# Side-chain swaps in an antibody Fv against a SoxXA-binding protein

Target, a SoxXA-binding protein from Gammaproteobacteria: MNRTRGTRLTLLLPCAVLALTMGQAQATTCDATASIDTATKAVSTAKKAGGEWRLIDKSTGSASQPISKLLKVAKKKLKAGESDEACRIAIKVAWAADMGLAQAKSQANAQPTY

Starting Fv: VH: QVQLQESGPGLVKPSETLSLTCTVSGFSVRDFFWHWVRQAPGKGLEWLGVINGTGNGFYNTPFTSRLTISVDTSKNQFSLKLSSVTAADTAVYYCARSEGFAFDHWGQGTLVTVSS VL: EIVLTQSPDFQSVTPKEKVTITCRASQSVGTNLHWYQQKPDQSPKLLIKHASTLESGIPSRFSGSGSGTDFTLTINSLEAEDAATYYCQQTGKGVFTFGQGTKLEIK

In silico complex, binder last:
Amino acid sequence: MNRTRGTRLTLLLPCAVLALTMGQAQATTCDATASIDTATKAVSTAKKAGGEWRLIDKSTGSASQPISKLLKVAKKKLKAGESDEACRIAIKVAWAADMGLAQAKSQANAQPTY
Amino acid sequence: QVQLQESGPGLVKPSETLSLTCTVSGFSVRDFFWHWVRQAPGKGLEWLGVINGTGNGFYNTPFTSRLTISVDTSKNQFSLKLSSVTAADTAVYYCARSEGFAFDHWGQGTLVTVSS
Amino acid sequence: EIVLTQSPDFQSVTPKEKVTITCRASQSVGTNLHWYQQKPDQSPKLLIKHASTLESGIPSRFSGSGSGTDFTLTINSLEAEDAATYYCQQTGKGVFTFGQGTKLEIK
């Protein structure tokens, strides 16, 4: 009977099911620390080239902010344990930094209009 | 359910201006990046440019003199104007969203024909 | 401008087989390379982002790999519904560009 501890291991099927559920439903594509590191490098490069964009992001209400300010907001969110929000902001900031850098290097006179 | 929808004239005469609007529902134009992409019949995808909620944007090189992308946050729309069109501008025009680099939401596309 | 060259341009494939599509960039794009599926008369659909990250809702038979200049989209055990044109896109440097497309047909 004690050799059939495999019967008790059968109770681990619920754990295996939970692991599958976690693997399928809980798998995220975002690492907030890595996203902030990427954004930090991108913002620094964009600022040096004069390509720092401004964004409106809900984390700072309805006012536009330079992306360097939003990077600081992402860092605060991560420290506060809000990793999903930190990641959202950092990804947005990194994209804006790269686009602003590209604009500064090749399109200074081709501005979008309202 | 469609969350991005292109609208505008399907026929434009040569030398005139092609004008399209993308109406966004389910998200705020403030919070994302908004792209125009086109596809000539039987051809591949061509990125035209991007705009954000504050009006910052970046255009593909061949279009820098003819293209204007605008955003209207009060209507939750963004738009495209392409001046001095020729038959080479005949394409299906898509609007698209990105949060990161990848375009995760697309409109259904609208065919614009440039013809005399 | 970064040119993306896909290979092959066209392939006819038997269901359940493995398909590999390559994308080569003229300059390094890091991992800023994305894959889209486009069925006839439909909008493009994001499959893979950042070279290897599967988009939510995409079947696990799709996978991506690569960095720098050489990238691969793999479809393990092809299904009939996978008949489409596939595009790579780079967002790593300058203007964004797409590959010329790879059309897959199912035998």

The site joins a target helix bearing K92, W95, M99 and Q103 with a loop at W53 to I56 and another around Q107. In the starting design, VH F33 spans target L55, K92 and W95. CDR-H2 reaches both loops, CDR-H3 meets target W95, and VL F96 rests on target M99.

Binder residues are marked VH or VL and numbered sequentially along each chain. None of these antibodies has been made or assayed; their structures and binding outcomes are all computed.

## Trial 1

Q: Do VH E99Y and VH G100M together make the Fv a weaker binder?

A: Yes, it is predicted to be far weaker. In the starting CDR-H3, VH E99 grazes target K92, and the VH G100 backbone hydrogen-bonds to target W95. The variant has no reliable pose. Two bulkier side chains may crowd the helix, but neither can be blamed alone. The start remains the running best.

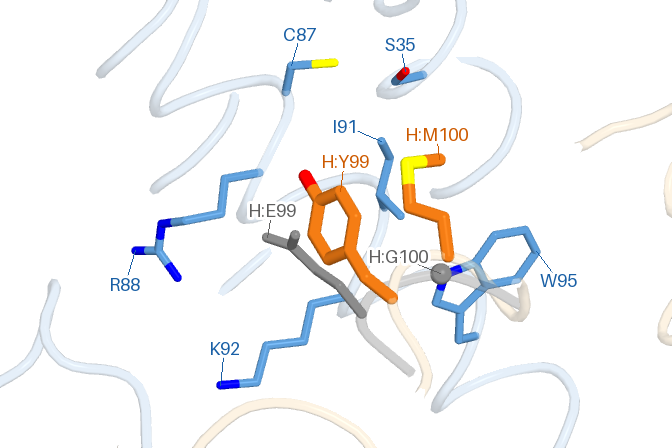
VH E99Y and G100M laid onto the earlier pose near target R88, I91, K92 and W95, with old side chains gray, new ones orange and target residues blue. Each close-up shows one of several predicted models, with close polar atoms joined by dashes; only those that persist from model to model count as bonds in the text.

## Trial 2

Q: Does VH Y59I compromise binding?

A: No, it strengthens predicted binding. VH Y59, in CDR-H2, touches target A110 and makes a backbone hydrogen bond to target Q107, while isoleucine holds no lasting contact. However, the pose shifts: VH H35 meets target W95, and VH E99 forms a salt bridge with target R88. The benefit may come from this repositioning. The swap joins the running best.

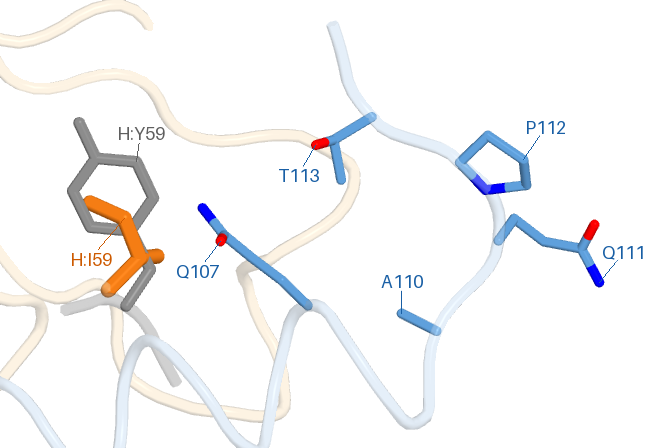
VH Y59I beside target Q107, A110 and P112.

## Trial 3

Q: Is the binder improved by VH F58M?

A: It appears not; modelled binding worsens. Both side chains lie against target M99, A102 and Q103 from CDR-H2, but the pose moves and VH E99 loses its salt bridge to target R88. A rigid ring may brace the Fv better than flexible methionine does. VH F58 stays.

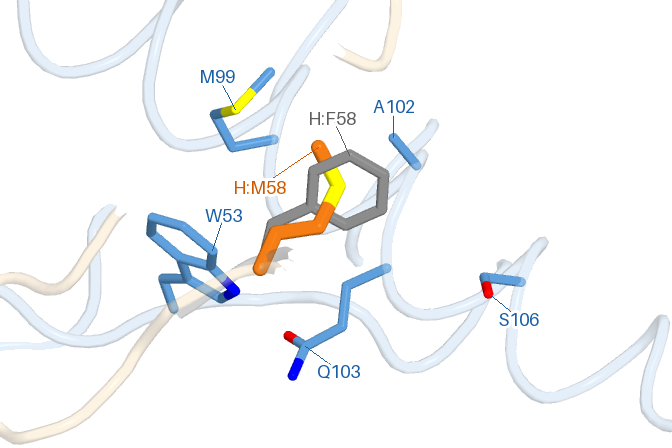
VH F58M with target W53, M99, A102 and Q103.

## Trial 4

Q: Is binding preserved, improved or reduced following VH G57T?

A: It is predicted to improve. This CDR-H2 position keeps its backbone hydrogen bond to target Q103. As the pose adjusts, the VH D31 backbone bonds to target K92, VH F33 reaches target A96, and VH E99 settles against target R88, while VH N56 loses its bond to the target R54 backbone. Threonine, less flexible than glycine, may hold the loop in a useful shape. The running best now carries VH Y59I and G57T.

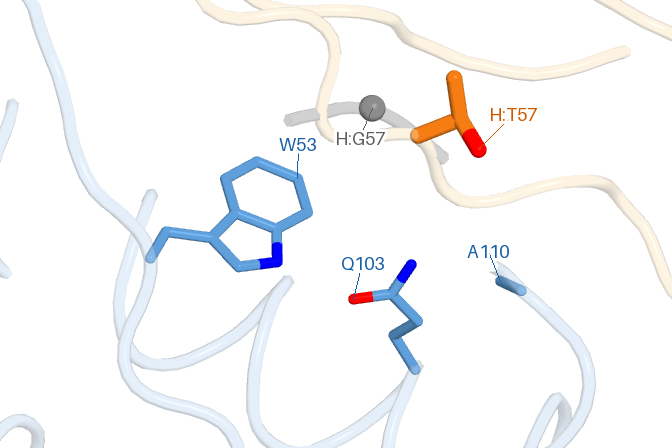
VH G57T near target W53, Q103 and A110.

## Trial 5

Q: Do VH E99R and VL F96L improve complementarity at the interface?

A: No, computed binding is much worse, and the Fv adopts a different pose. VH E99 pairs with target R88, whereas arginine finds no stable partner. In CDR-L3, VL F96 covers target W95 and M99, whereas leucine only brushes target Q103. Charge reversal and lost aromatic surface are both plausible causes, which this trial cannot separate. Neither swap is kept.

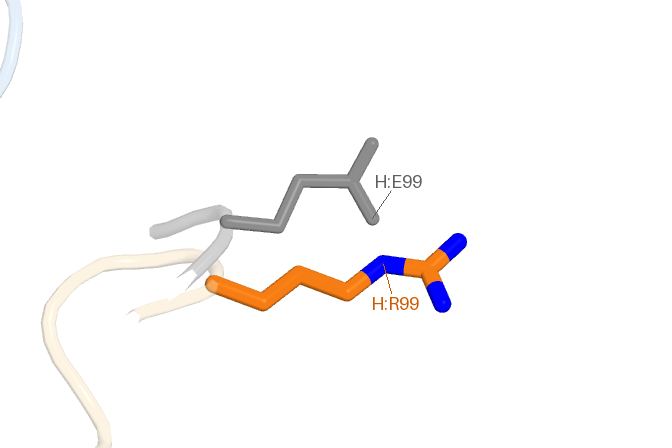
VH E99R with the old binder laid onto the new pose and no target residue near enough to draw.

## Trial 6

Q: Does VH E99D make the Fv a weaker binder?

A: Yes, weaker in the prediction. Glutamate lies against target R88 and forms a salt bridge with it; aspartate merely skims target K92. The pose shifts, and VH N56 regains its bond to the target R54 backbone. With the same charge but one less carbon, aspartate probably lacks the reach. VH E99 stays.

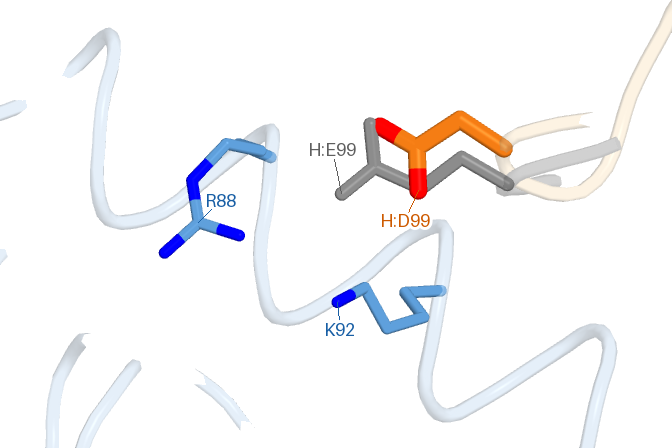
VH E99D with target R88 and K92.

## Trial 7

Q: Does VH F58Y compromise binding?

A: Yes, predicted binding is compromised. In the running best, VH F58 contacts target M99, A102 and Q107. Tyrosine keeps M99 and A102 but loses Q107, and VH F33 leaves target A96. The added hydroxyl may fit poorly on this partly nonpolar patch. The swap is dropped.

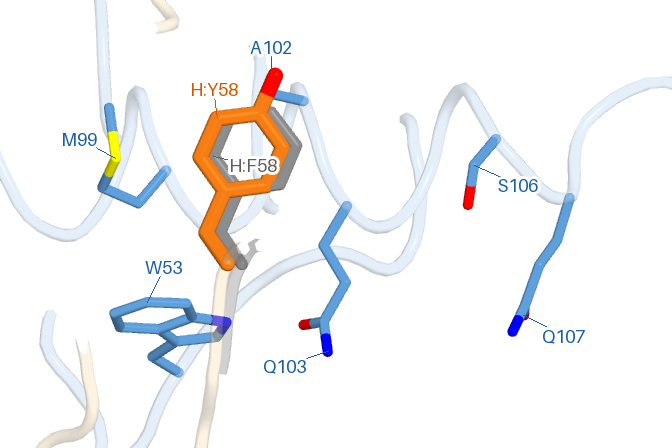
VH F58Y among target W53, M99, A102 and Q107.

## Trial 8

Q: Is the binder improved by VH H35G with VH E99G?

A: It appears not; computed binding falls sharply, and no dependable pose emerges. The glycines remove both the CDR-H1 histidine's contact with target W95 and the glutamate's salt bridge to target R88. They may also loosen the backbone, though each swap's share is unknown. The running best stands.

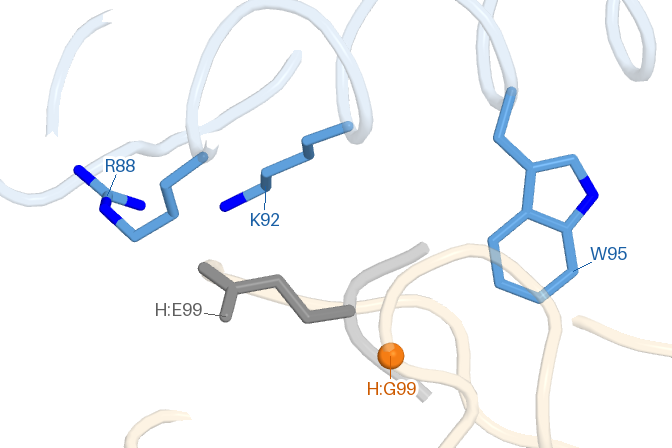
VH E99G laid onto the earlier pose near target R88, K92 and W95.

## Trial 9

Q: Is binding preserved, improved or reduced following VL F96Y?

A: It is predicted to be reduced. Either ring sits against target W95 and M99, but with tyrosine the pose shifts and VH F33 loses touch with target W53. A hydroxyl may be awkward to accommodate beside these hydrophobic side chains. VL F96 stays.

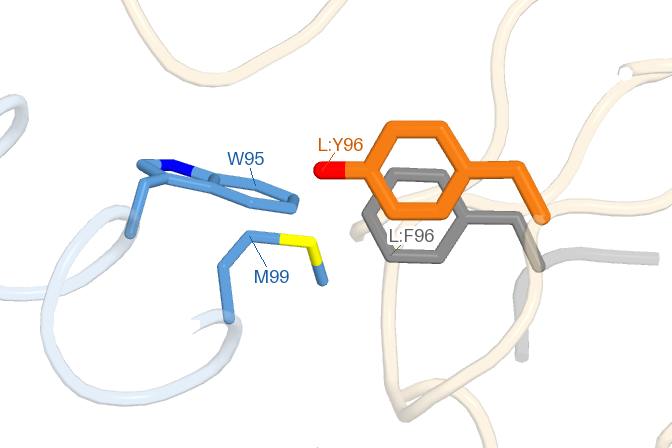
VL F96Y with target W95 and M99.

## Trial 10

Q: Do VH R30T and VH F33Y improve complementarity with the target?

A: No, modelled binding is far worse, with no trustworthy pose. In the running best's CDR-H1, VH R30 leans on target I56, and VH F33 nestles among target W53, L55, K92, W95 and A96. That pocket may lack room for a hydroxyl, or threonine may fall short of I56; the effects are not isolated. Both swaps are discarded.

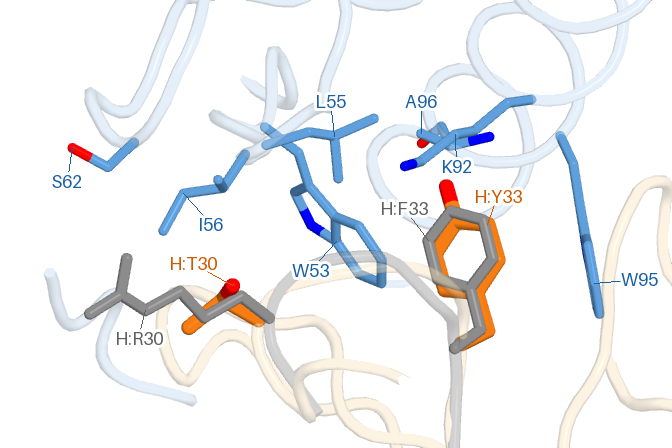
VH F33Y and R30T laid onto the earlier pose near target W53, L55, I56, K92 and W95.

## Trial 11

Q: Does VH T54R make the Fv a weaker binder?

A: Yes, it is expected to be much weaker. VH T54, in CDR-H2, hydrogen-bonds to the target R54 backbone and fits against target L55 and I56. The variant cannot be placed with confidence. Arginine is probably too long for this spot, and target R54 may repel it. VH T54 stays.

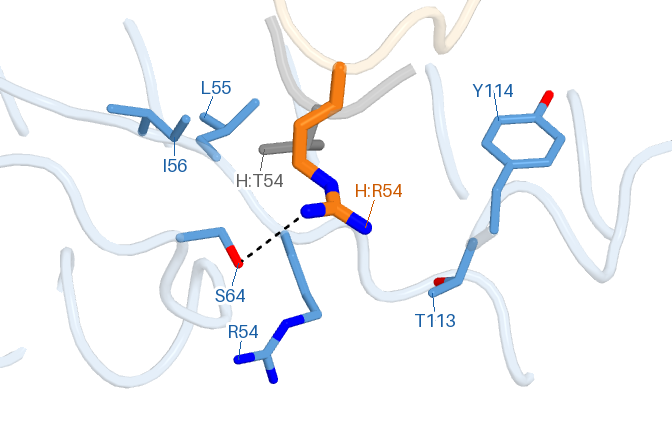
VH T54R beside target R54, L55, I56 and S64.

## Trial 12

Q: Do VH G100R and VL F96I compromise binding?

A: No, predicted binding is about the same. VH G100 lightly touches target I91 and W95, and arginine grazes only I91. Isoleucine trades the packing of VL F96 against target W95 and M99 for a faint contact with W95.

In the shifted pose, VH E99 loses target R88 but also escapes the like charge of target D57, and VH N56 bonds to the target R54 backbone again. These changes may offset each other. The running best is unchanged.

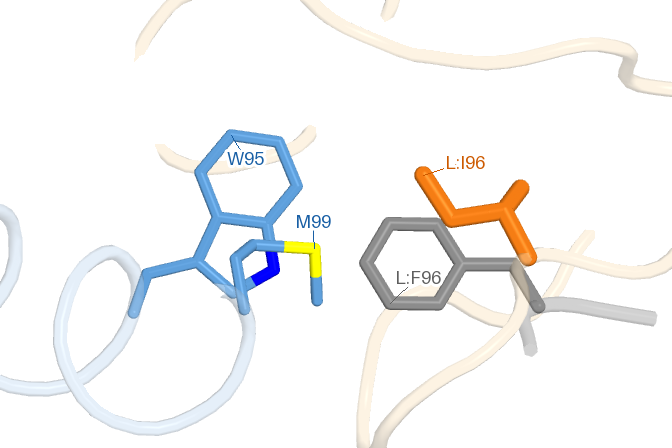
VL F96I with target W95 and M99.

## Trial 13

Q: Is the binder improved by VH G55A?

A: It appears not; computed binding worsens. Neither residue at this CDR-H2 position makes a persistent target contact, so contacts do not explain the result. The loop may need a backbone shape that glycine adopts more easily. VH G55 stays.

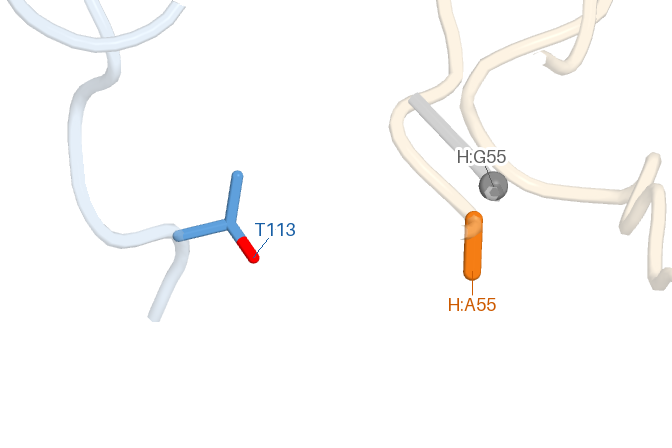
VH G55A near target T113.

## Trial 14

Q: Is binding preserved, improved or reduced following VH T54S?

A: It is greatly reduced in the prediction. Serine touches target R54 but, despite its hydroxyl, loses the bond to that residue's backbone, along with the packing against target L55 and I56. The pose shifts, parting VH F33 from target A96 and VL F96 from target M99, and loosening VH E99 against target R88.

New contacts from VH W47 to target M99 and from VH N56 to target R54 do not compensate. Threonine's methyl group probably both fills space and orients the hydroxyl. The swap is dropped.

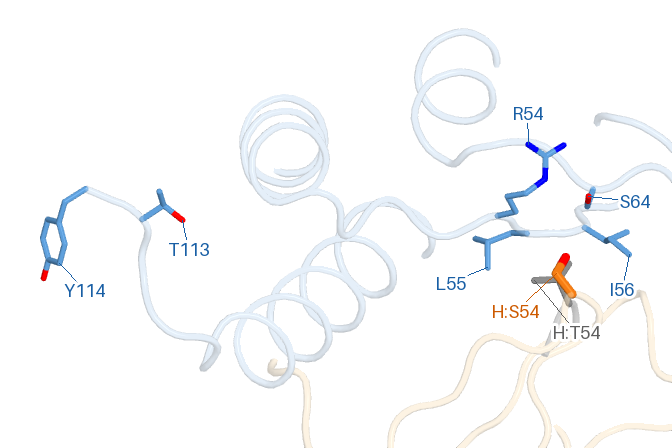
VH T54S beside target R54, L55 and I56.

## Trial 15

Q: Does VH T54E improve complementarity at the interface?

A: No, modelled binding worsens greatly. Glutamate lies against target R54 without forming a salt bridge, and it hydrogen-bonds to target S64. Threonine's hold on the target loop's backbone, L55 and I56 is gone. As the pose moves, VH D31 loses its bond to target K92, and packing is lost at target A96 and R88. Close fit seems to matter more here than opposite charge. VH T54 stays.

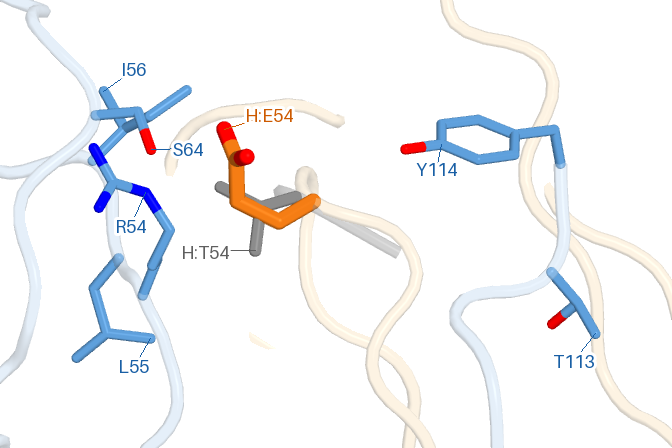
VH T54E with target R54, L55, I56 and S64.

## Trial 16

Q: Does VH G55E make the Fv a weaker binder?

A: Yes, far weaker by prediction. Like glycine, glutamate has no consistent target contact, but the pose shifts and VH N52 comes away from target L55. Together with the alanine result, this suggests that a side chain here disturbs CDR-H2, and a large, charged one more so. The running best stands.

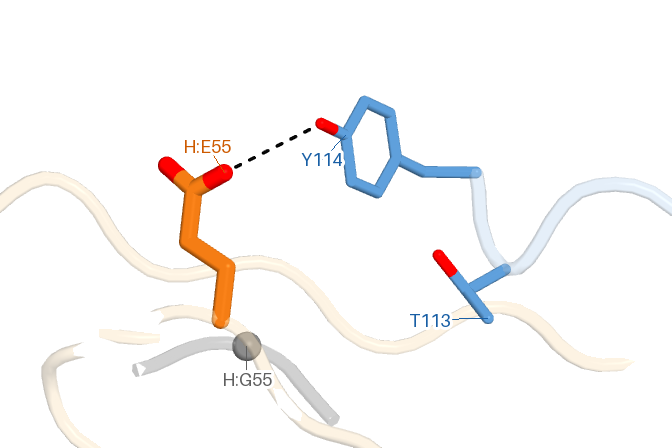
VH G55E near target T113 and Y114.

## Trial 17

Q: Do VH I59Y and VH F101K compromise binding?

A: No, they strengthen predicted binding. VH I59 has a backbone hydrogen bond to target Q107 in the running best, and the restored tyrosine keeps it. In CDR-H3, VH F101 contacts target I91 and W95, while lysine keeps only W95. Elsewhere, VH F33 and V50 gain contact with target M99, and VH E99 with target K92.

Lysine's hydrocarbon stem can lie along a tryptophan ring, and its slimmer shape may let the Fv settle closer. Still, neither swap can be credited alone. Both enter the running best.

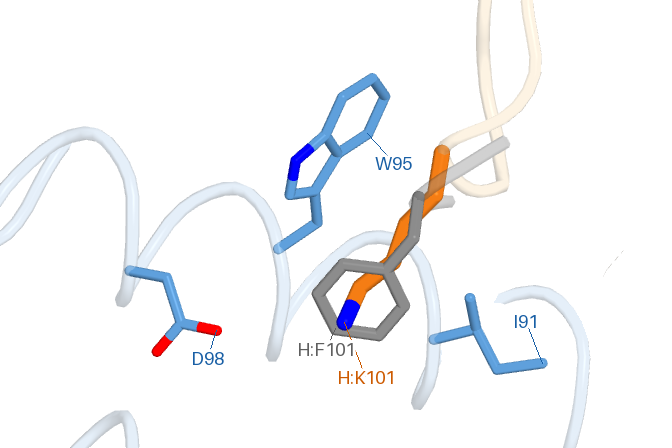
VH F101K with target I91, W95 and D98.

## Trial 18

Q: Is this running best improved by VH T54R?

A: It appears not; computed binding is again far worse. Arginine reaches target S64 with a hydrogen bond and still touches target R54, but puts like charges close together. Threonine's bond to the target backbone and its contacts with target L55 and I56 disappear. VH F58 also loses target W53, and VH S98 loses target W95. Size and charge probably both count against the swap, which is not kept.

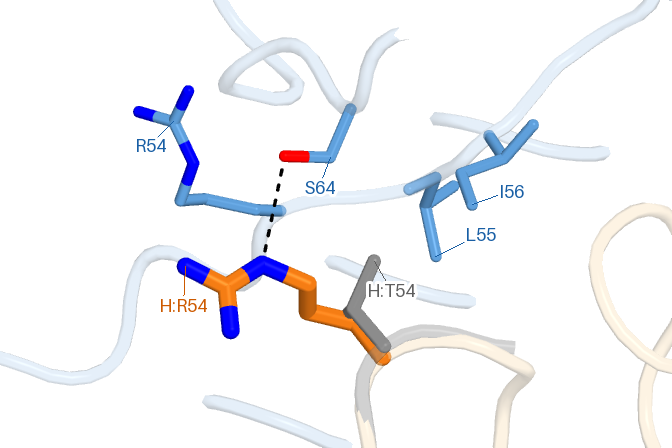
VH T54R among target R54, L55, I56 and S64.

## The overall best and what the target wants

The best design is the one from trial 17: VH: QVQLQESGPGLVKPSETLSLTCTVSGFSVRDFFWHWVRQAPGKGLEWLGVINGTGNTFYNTPFTSRLTISVDTSKNQFSLKLSSVTAADTAVYYCARSEGKAFDHWGQGTLVTVSS VL: EIVLTQSPDFQSVTPKEKVTITCRASQSVGTNLHWYQQKPDQSPKLLIKHASTLESGIPSRFSGSGSGTDFTLTINSLEAEDAATYYCQQTGKGVFTFGQGTKLEIK

It differs from the start by VH G57T and VH F101K, since VH position 59 is tyrosine again. It is predicted to bind far better than the start, and its interface is modelled with confidence.

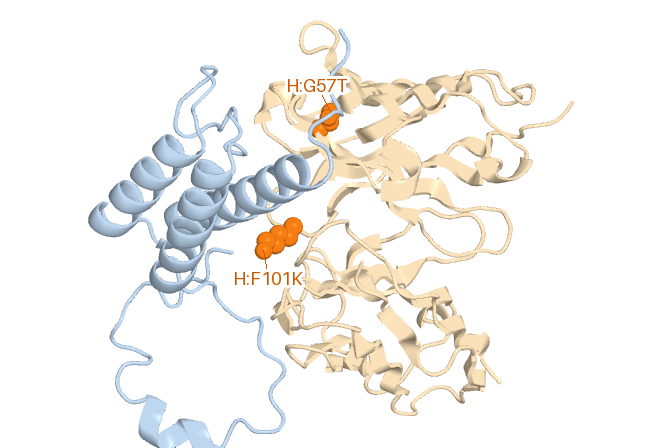
The whole final complex, with the target pale blue, the binder pale orange and the side chains that differ from the start as orange spheres.

The predictions favor a binder that covers target W95 and M99 while gripping the target loop from W53 to I56. Phenylalanines at VH 33, VH 58 and VL 96 supply much of the nonpolar surface, with VH H35 also meeting target W95. Tyrosine is disfavored at VH 58 and VL 96, as is methionine at VH 58. The evidence against tyrosine at VH 33 comes only from a paired swap.

In CDR-H2, the predictions favor threonine at VH 54 for its hydrogen bond and close packing, glycine at VH 55, and threonine over glycine at VH 57. In CDR-H3, they favor glutamate at VH 99, long enough to reach target R88 and K92, and lysine at VH 101 when paired with tyrosine at VH 59. They argue against shortening VH E99, adding a side chain at VH G55 and, most consistently, replacing VH T54 with something smaller or charged.